User: The target is a DUF488 domain-containing protein: MSNSVDLFTIGFTQKTAQKFFDTLVKSGVKRVIDTRLNNVSQLAGFAKKTDLEYFLKKLGNIEYVHILELAPTKDILDEYKKNKGEWSVYEQKFLHLMAEREIEKKVKPEILDGGCLLCSEAKPHYCHRRLVAEYLSTKWGNVKICHL

The starting design is a 71-residue minibinder: GLSLRERWTLVPIEFFHLKMARFRERAAKGGKKERAAVAREYQFLRAFMKESGITDEVIRAVEEKHPIYFQ

Computed backbone of the complex, before any changes:
């Protein structure tokens, strides 16, 4: 067993479908880990759970899992969106949520190794996928993070 | 086996066929509201196929195989 985790992240907005899947396949990602609270709404032509799962399998034999424990709560999302909330407040609440849920004990390193955290945002800077990756890196050590 | 480029050529067309068959079923079984939803989703799918590099000729060929009646 490896003592390290190679963890990727990706967002699907501001990318063509071809670029999105090409990036995943060429990076050697084994599994997409969907961190969205809602993965069934039509936001992009390929991002709905069933469509995404179809393309991942057919294009690169990439597994798909949805880990709701890595998603924000509706309350955290609503507060941030409705009140034009500051990222620092969202970040603080989300990291508290991850600690409260004890995700480092609930999600196994084997699932994350070769995995890619998925959310919608184009860049990781203001996205919970970055917070999850950094939180796990702090808790586990030996996590290599690659934002795609 | 097929290269990624070759898979990208074929997989969106296969996807298009599957979605169009499903849209046809939903439009046939559903009422006015469901047909309106299918119409919106179909336009979104059609735009996605063009973005994926599917030619107008191929789009029309797939559409001919899966006629959908909105009214």

Where do they meet?

Model: Two binder helices cover a hydrophobic patch around target Ala17, Phe21, Tyr54, Phe55 and Leu59, bordered by charged residues and a loop containing Gly45 and Phe46. All structures and binding effects here are computed, not measured.

User: What about binder leucine 4 to phenylalanine, glutamate 14 to glutamine and phenylalanine 48 to valine?

Model: Leu4 touches target Asp22, Val25 and Lys26; Glu14 bonds with target Tyr54 and Lys58; Phe48 covers target Ala17, Gly45, Phe46 and Phe55. Computed binding falls sharply. No reliable pose emerges, though losing a salt bridge and a packed ring may contribute.

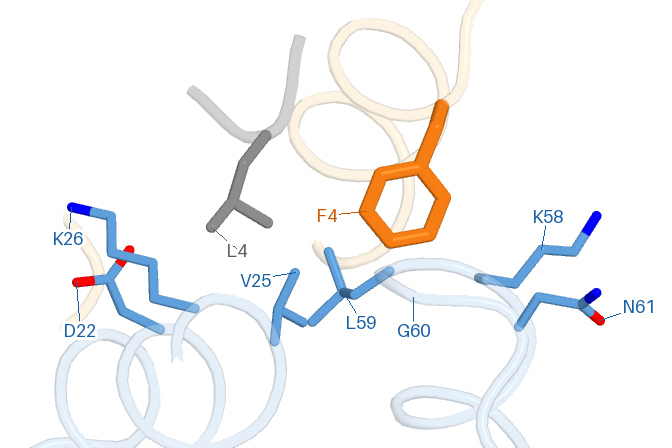
Leucine 4 to phenylalanine is overlaid on the earlier pose near target Asp22 and Val25, with old side chain gray, new orange and target residues blue. Here and below, any dashes link polar atoms that lie close in one sampled model; a bond that most other predictions lack is treated as absent in the text.

User: And valine 11 to threonine with glutamate 14 to aspartate?

Model: Val11 meets target Phe55, Lys58 and Leu59, beside Glu14's salt bridge. The pair is expected to hurt badly. Placement is uncertain; added polarity and shorter reach are plausible causes.

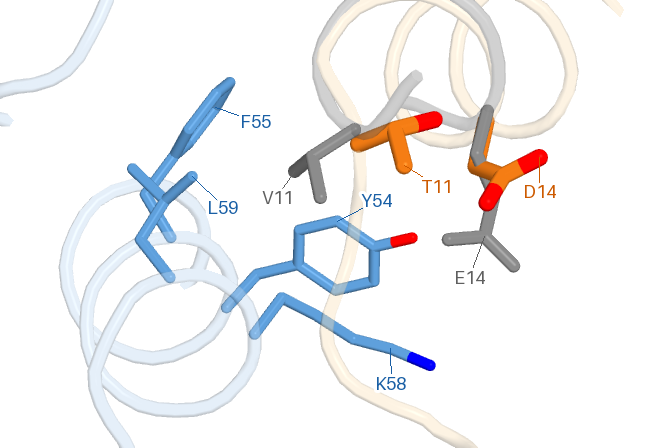
Valine 11 to threonine and glutamate 14 to aspartate overlay the earlier pose near target Tyr54 and Lys58.

User: Phenylalanine 15 to tyrosine with phenylalanine 48 to tryptophan?

Model: Phe15 lies against target Asp51, Tyr54 and Phe55, and Phe48 against the loop. Computed binding drops steeply. Tyr15 hydrogen-bonds to target Asp51, while Trp48 trades target Ala17 for Asp51. The larger side chains may fit poorly.

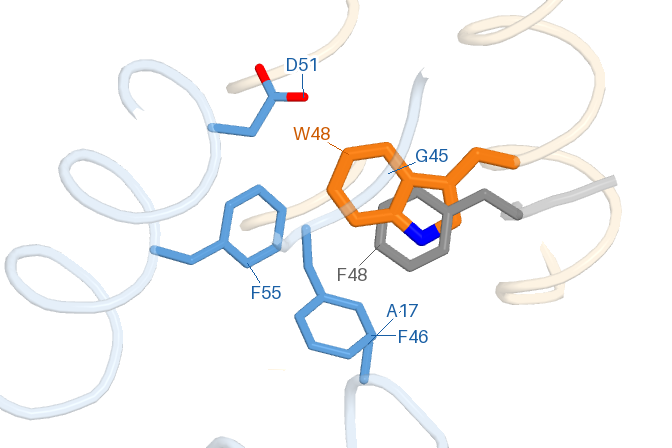
Phenylalanine 48 to tryptophan appears beside target Gly45, Phe46 and Asp51.

User: Arginine 7 to leucine with serine 52 to asparagine?

Model: Arg7 touches target Leu59 and hydrogen-bonds to its backbone; Ser52 has no stable contact. Computed binding goes up, making this the best design so far, and both swaps carry forward. Leu7 rests on target Leu59, Asn52 grazes target Ala17 and Gln18, and binder Trp8 now bonds to target Asp22. Pairing two leucines may help, but neither swap is isolated.

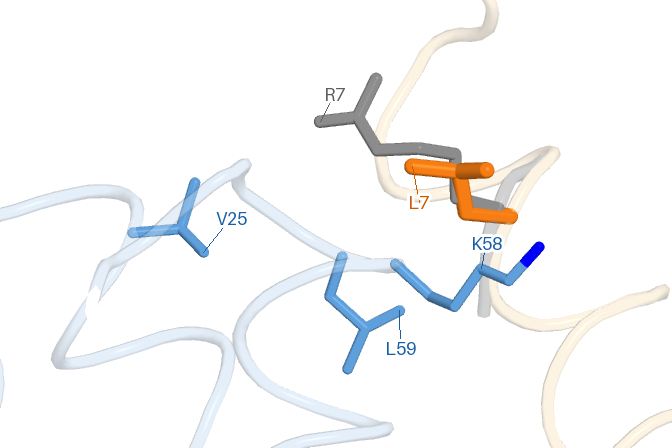
Arginine 7 to leucine appears beside target Val25 and Leu59.

User: Arginine 5 to asparagine with tryptophan 8 to phenylalanine?

Model: Arg5 has no steady partner; Trp8 contacts target Ala17, Gln18, Phe21, Asp22 and Leu59. Computed binding goes far down. Asn5 stays unengaged, and Phe8 loses target Ala17 and the hydrogen bond to Asp22. The smaller ring may underfill the site in this setting.

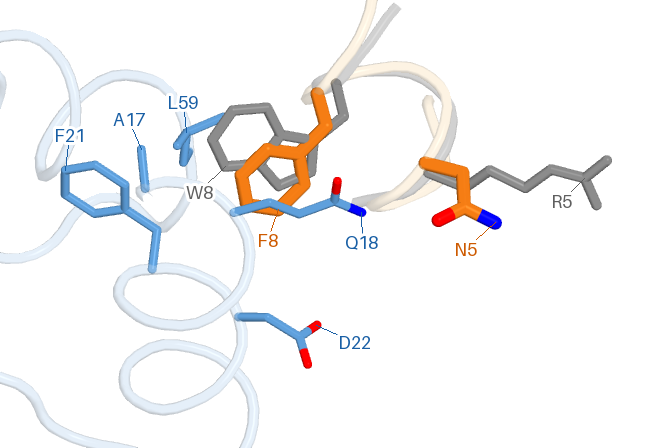
Tryptophan 8 to phenylalanine and arginine 5 to asparagine appear with target Gln18 and Phe21.

User: Valine 11 to tyrosine with phenylalanine 44 to tyrosine?

Model: Val11 sits between target Phe55 and Leu59; Phe44 lines target Gln42, Ala44 and Gly45. These swaps are expected to hurt greatly. The pose is unresolved, perhaps because tyrosine crowds valine's space.

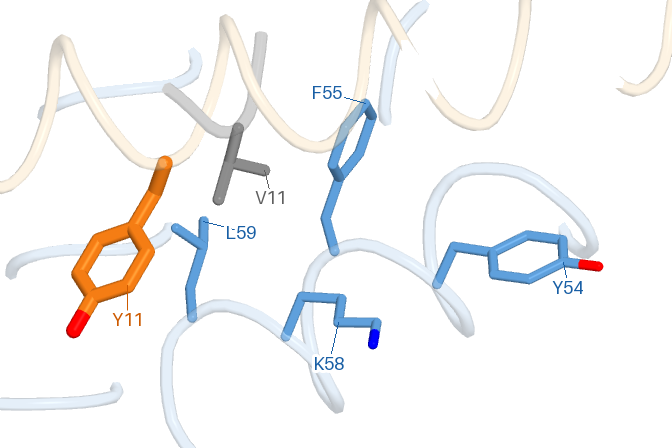
Valine 11 to tyrosine appears among target Phe55, Lys58 and Leu59.

User: Phenylalanine 44 to tyrosine with phenylalanine 48 to histidine?

Model: Both original rings cover the target loop. Computed binding plunges, leaving no dependable pose. This surface may prefer less polar rings.

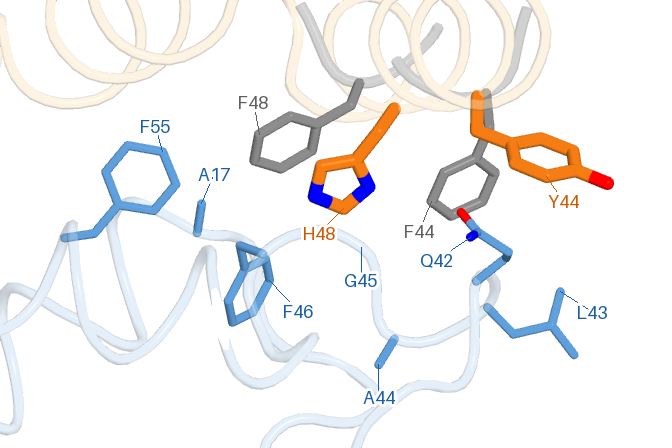
Phenylalanine 48 to histidine and phenylalanine 44 to tyrosine appear by target Gly45 and Phe46.

User: Arginine 5 to asparagine, tryptophan 8 to phenylalanine and phenylalanine 16 to tyrosine?

Model: Only Trp8 has steady contacts, around target Phe21. Computed binding goes down heavily. No trustworthy pose results, and Tyr16 evidently fails to offset the other two swaps.

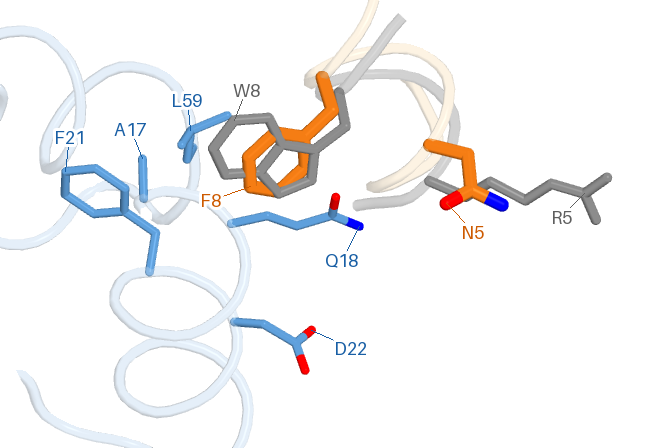
Tryptophan 8 to phenylalanine and arginine 5 to asparagine appear near target Gln18 and Asp22.

User: Tryptophan 8 to serine with phenylalanine 48 to asparagine?

Model: Both rings touch target Ala17 and nearby hydrophobic residues. The variant is expected to hurt binding severely. Its placement is unclear; small polar residues probably leave the patch uncovered.

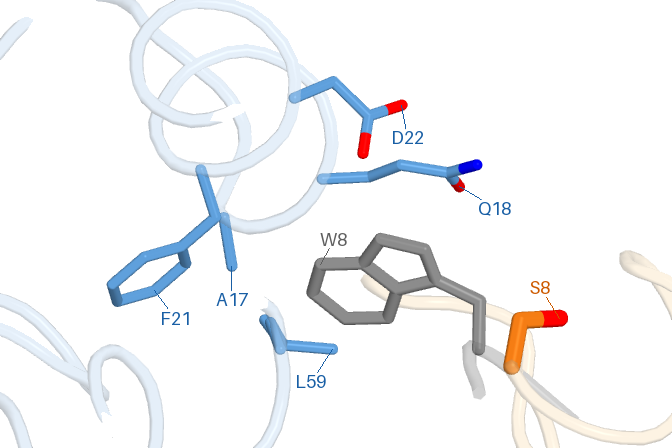
Tryptophan 8 to serine overlays the earlier pose near target Ala17 and Phe21.

User: Leucine 4 to lysine with phenylalanine 15 to arginine?

Model: Leu4 reaches target Asp22, Val25, Lys26 and Leu59; Phe15 meets target Asp51, Tyr54 and Phe55. Computed binding falls a long way, without a settled pose. Charges may be poor substitutes for hydrophobic packing, even beside aspartates.

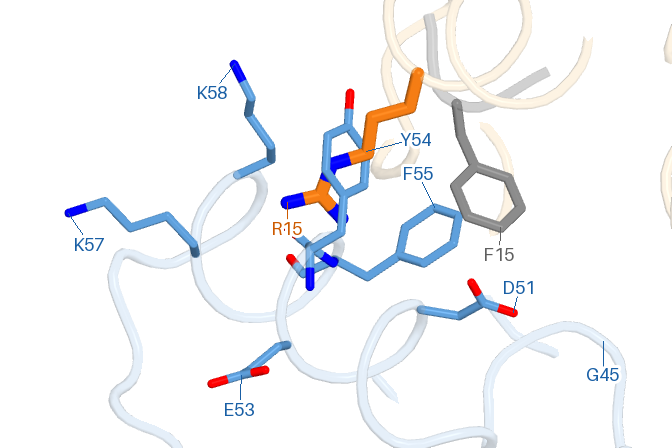
Phenylalanine 15 to arginine overlays the earlier pose near target Asp51 and Tyr54.

User: Phenylalanine 15 to methionine, lysine 19 to arginine and phenylalanine 48 to methionine?

Model: Both rings touch target Phe55, and Lys19 forms a salt bridge with target Asp51. A large drop in computed binding follows. The pose is uncertain, but flexible chains may replace flat rings poorly.

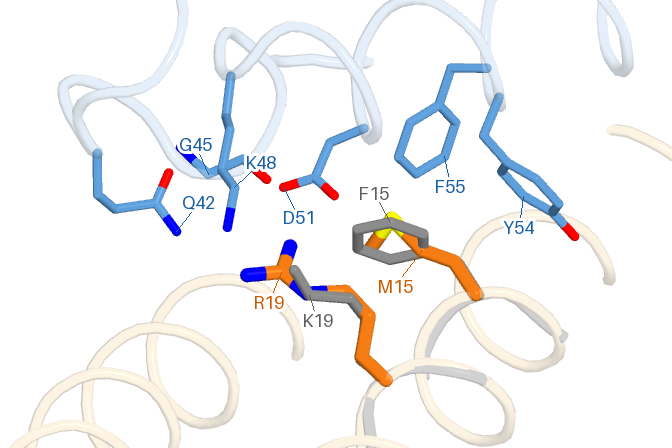
Phenylalanine 15 to methionine and lysine 19 to arginine overlay the earlier pose near target Asp51 and Phe55.

User: Arginine 5 to asparagine, tryptophan 8 to phenylalanine and proline 12 to methionine?

Model: Arg5 lacks a partner, Trp8 sits by target Phe21, and Pro12 only brushes target Phe55. Computed binding rises, and all three swaps join the best design so far. Met12 packs against target Phe55, Asn5 hydrogen-bonds to target Gln18, and Phe8 touches target Ala17, Gln18 and Leu59. Binder Asn52 gains hydrogen bonds to the target backbone at Ala17 and Gln18.

The first two swaps lower computed binding without Met12, so it makes the difference in this combination. It may fill space beside the smaller ring, and removing proline may steady the helix.

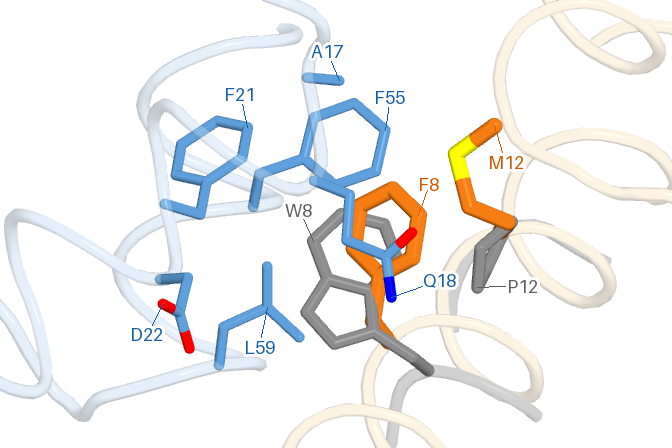
Tryptophan 8 to phenylalanine and proline 12 to methionine appear with target Gln18 and Phe55.

User: Leucine 4 to methionine with phenylalanine 8 to tyrosine?

Model: Leu4 now touches target Asp22 and Val25; Phe8 meets target Ala17, Gln18 and Leu59. Computed binding goes down. Tyr8 bonds to target Gln18's backbone, but Met4 makes only glancing contact, binder Phe44 loses some loop packing, and binder Asn52 loses its bond to target Ala17. Those losses may outweigh the gain.

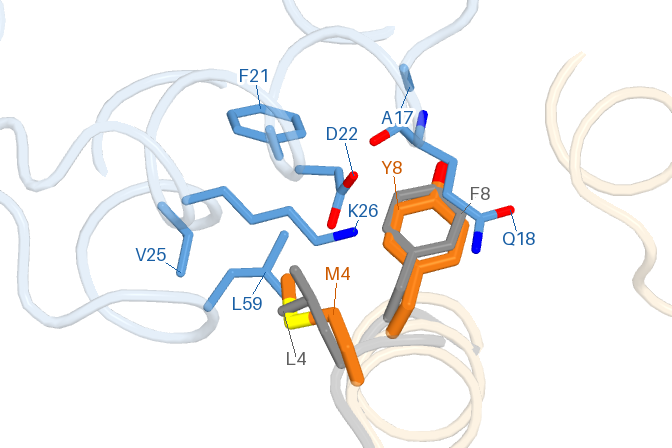
Phenylalanine 8 to tyrosine and leucine 4 to methionine appear near target Gln18 and Val25.

User: Leucine 4 to methionine with phenylalanine 15 to aspartate?

Model: Leu4 rests on target Asp22 and Val25, and Phe15 on target Asp51, Tyr54 and Phe55. This is expected to hurt. Met4 keeps only target Val25, while Asp15 still touches both rings but sits near target Asp51, suggesting charge repulsion.

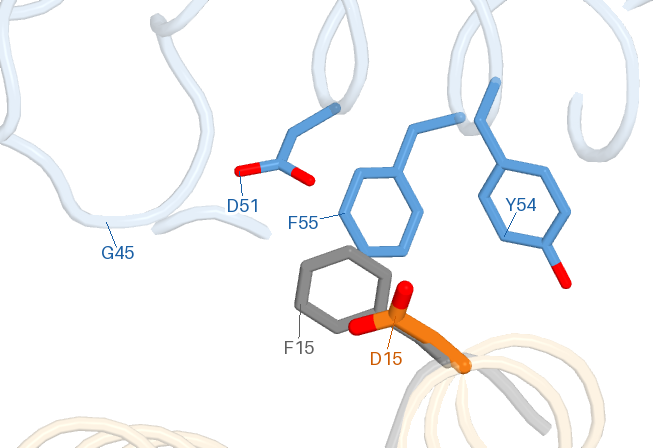
Phenylalanine 15 to aspartate appears beside target Asp51, Tyr54 and Phe55.

User: Phenylalanine 48 to serine with asparagine 52 to glycine?

Model: Phe48 covers target Ala17, Gly45 and Phe46; Asn52 holds the nearby target backbone. Computed binding declines sharply. Neither replacement keeps a steady contact, probably because both are too short.

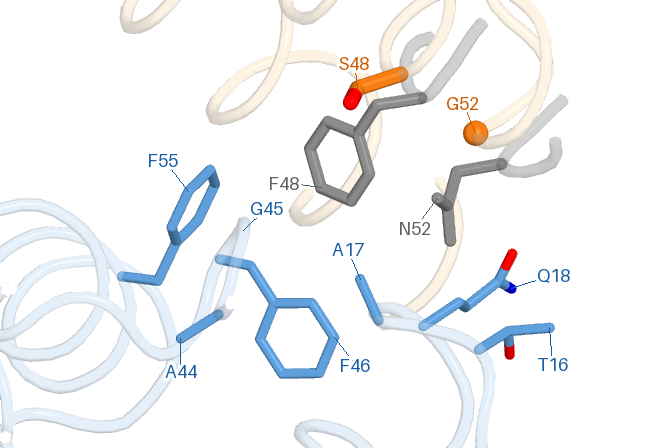
Phenylalanine 48 to serine and asparagine 52 to glycine appear near target Ala17 and Phe46.

User: Leucine 7 to methionine, methionine 12 to tyrosine and phenylalanine 44 to tryptophan?

Model: The originals touch target Leu59, Phe55 and the loop, respectively. Together the swaps are expected to hurt greatly. Met7 only skims target Leu59, Tyr12 adds a bond to target Gln18's backbone, and Trp44 shifts toward target Phe46. Binder Leu4, Phe8 and Val11 lose some contacts as others form, so the added bulk may displace the helices.

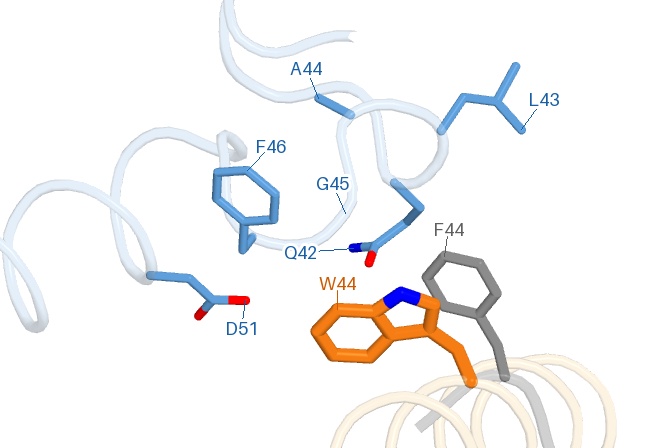
Phenylalanine 44 to tryptophan appears beside target Gln42, Gly45 and Phe46.

User: Glutamate 14 to leucine with phenylalanine 15 to glutamate?

Model: Glu14 bonds with target Tyr54 and Lys58; Phe15 covers target Asp51, Tyr54 and Phe55. Computed binding goes far down. No pose is reliable, but leucine cannot make those bonds, and Glu15 may repel target Asp51.

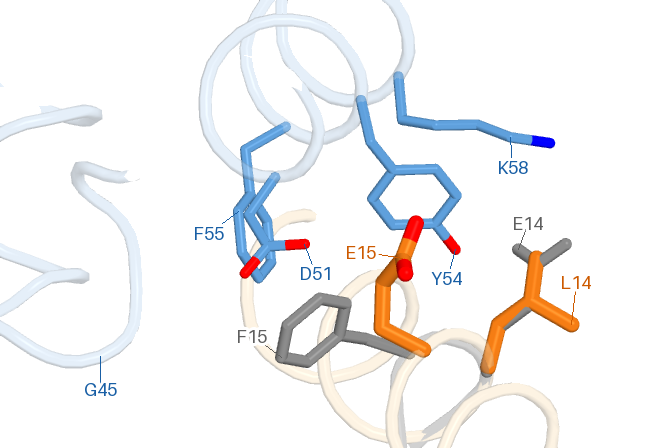
Phenylalanine 15 to glutamate and glutamate 14 to leucine overlay the earlier pose near target Asp51 and Lys58.

User: Which design is best overall?

Model: The one carrying Asn5, Leu7, Phe8, Met12 and Asn52 has a confidently modelled interface and far better predicted binding than the start: GLSLNELFTLVMIEFFHLKMARFRERAAKGGKKERAAVAREYQFLRAFMKENGITDEVIRAVEEKHPIYFQ

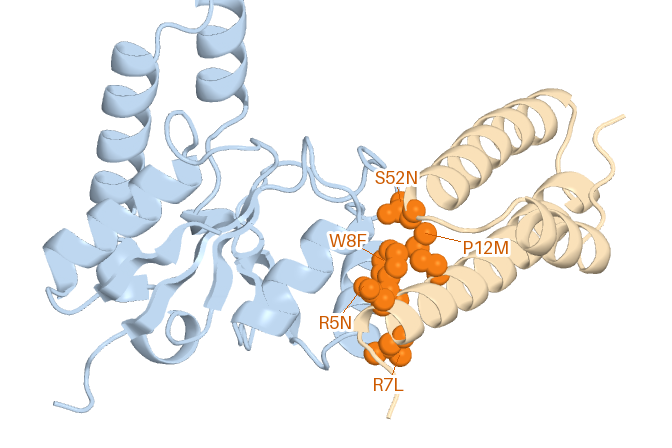
The final complex shows the target in pale blue, the binder in pale orange and changed side chains as orange spheres.

User: What does this target want from a binder?

Model: The predictions favor a closely fitted hydrophobic face. On the binder's first helix, that means aliphatic Leu4, Leu7, Val11 and Leu18, aromatic Phe15, and Phe8 accompanied by Met12, together covering target Val25, Tyr54, Phe55 and Leu59. On the second, the nonpolar rings of Phe44 and Phe48 suit the target loop.

Polar partners line the edge: binder Glu14 for target Tyr54 and Lys58, binder Lys19 for target Asp51, and binder Asn5 and Asn52 around target Gln18.

The predictions disfavor variants that shrink or polarize the binder's hydrophobic face, put charge at position 15, give up Glu14, or enlarge the rings at 44 and 48. An extra hydrogen bond need not repay disturbed packing. Since the swaps come in groups, most single-position preferences remain inferences.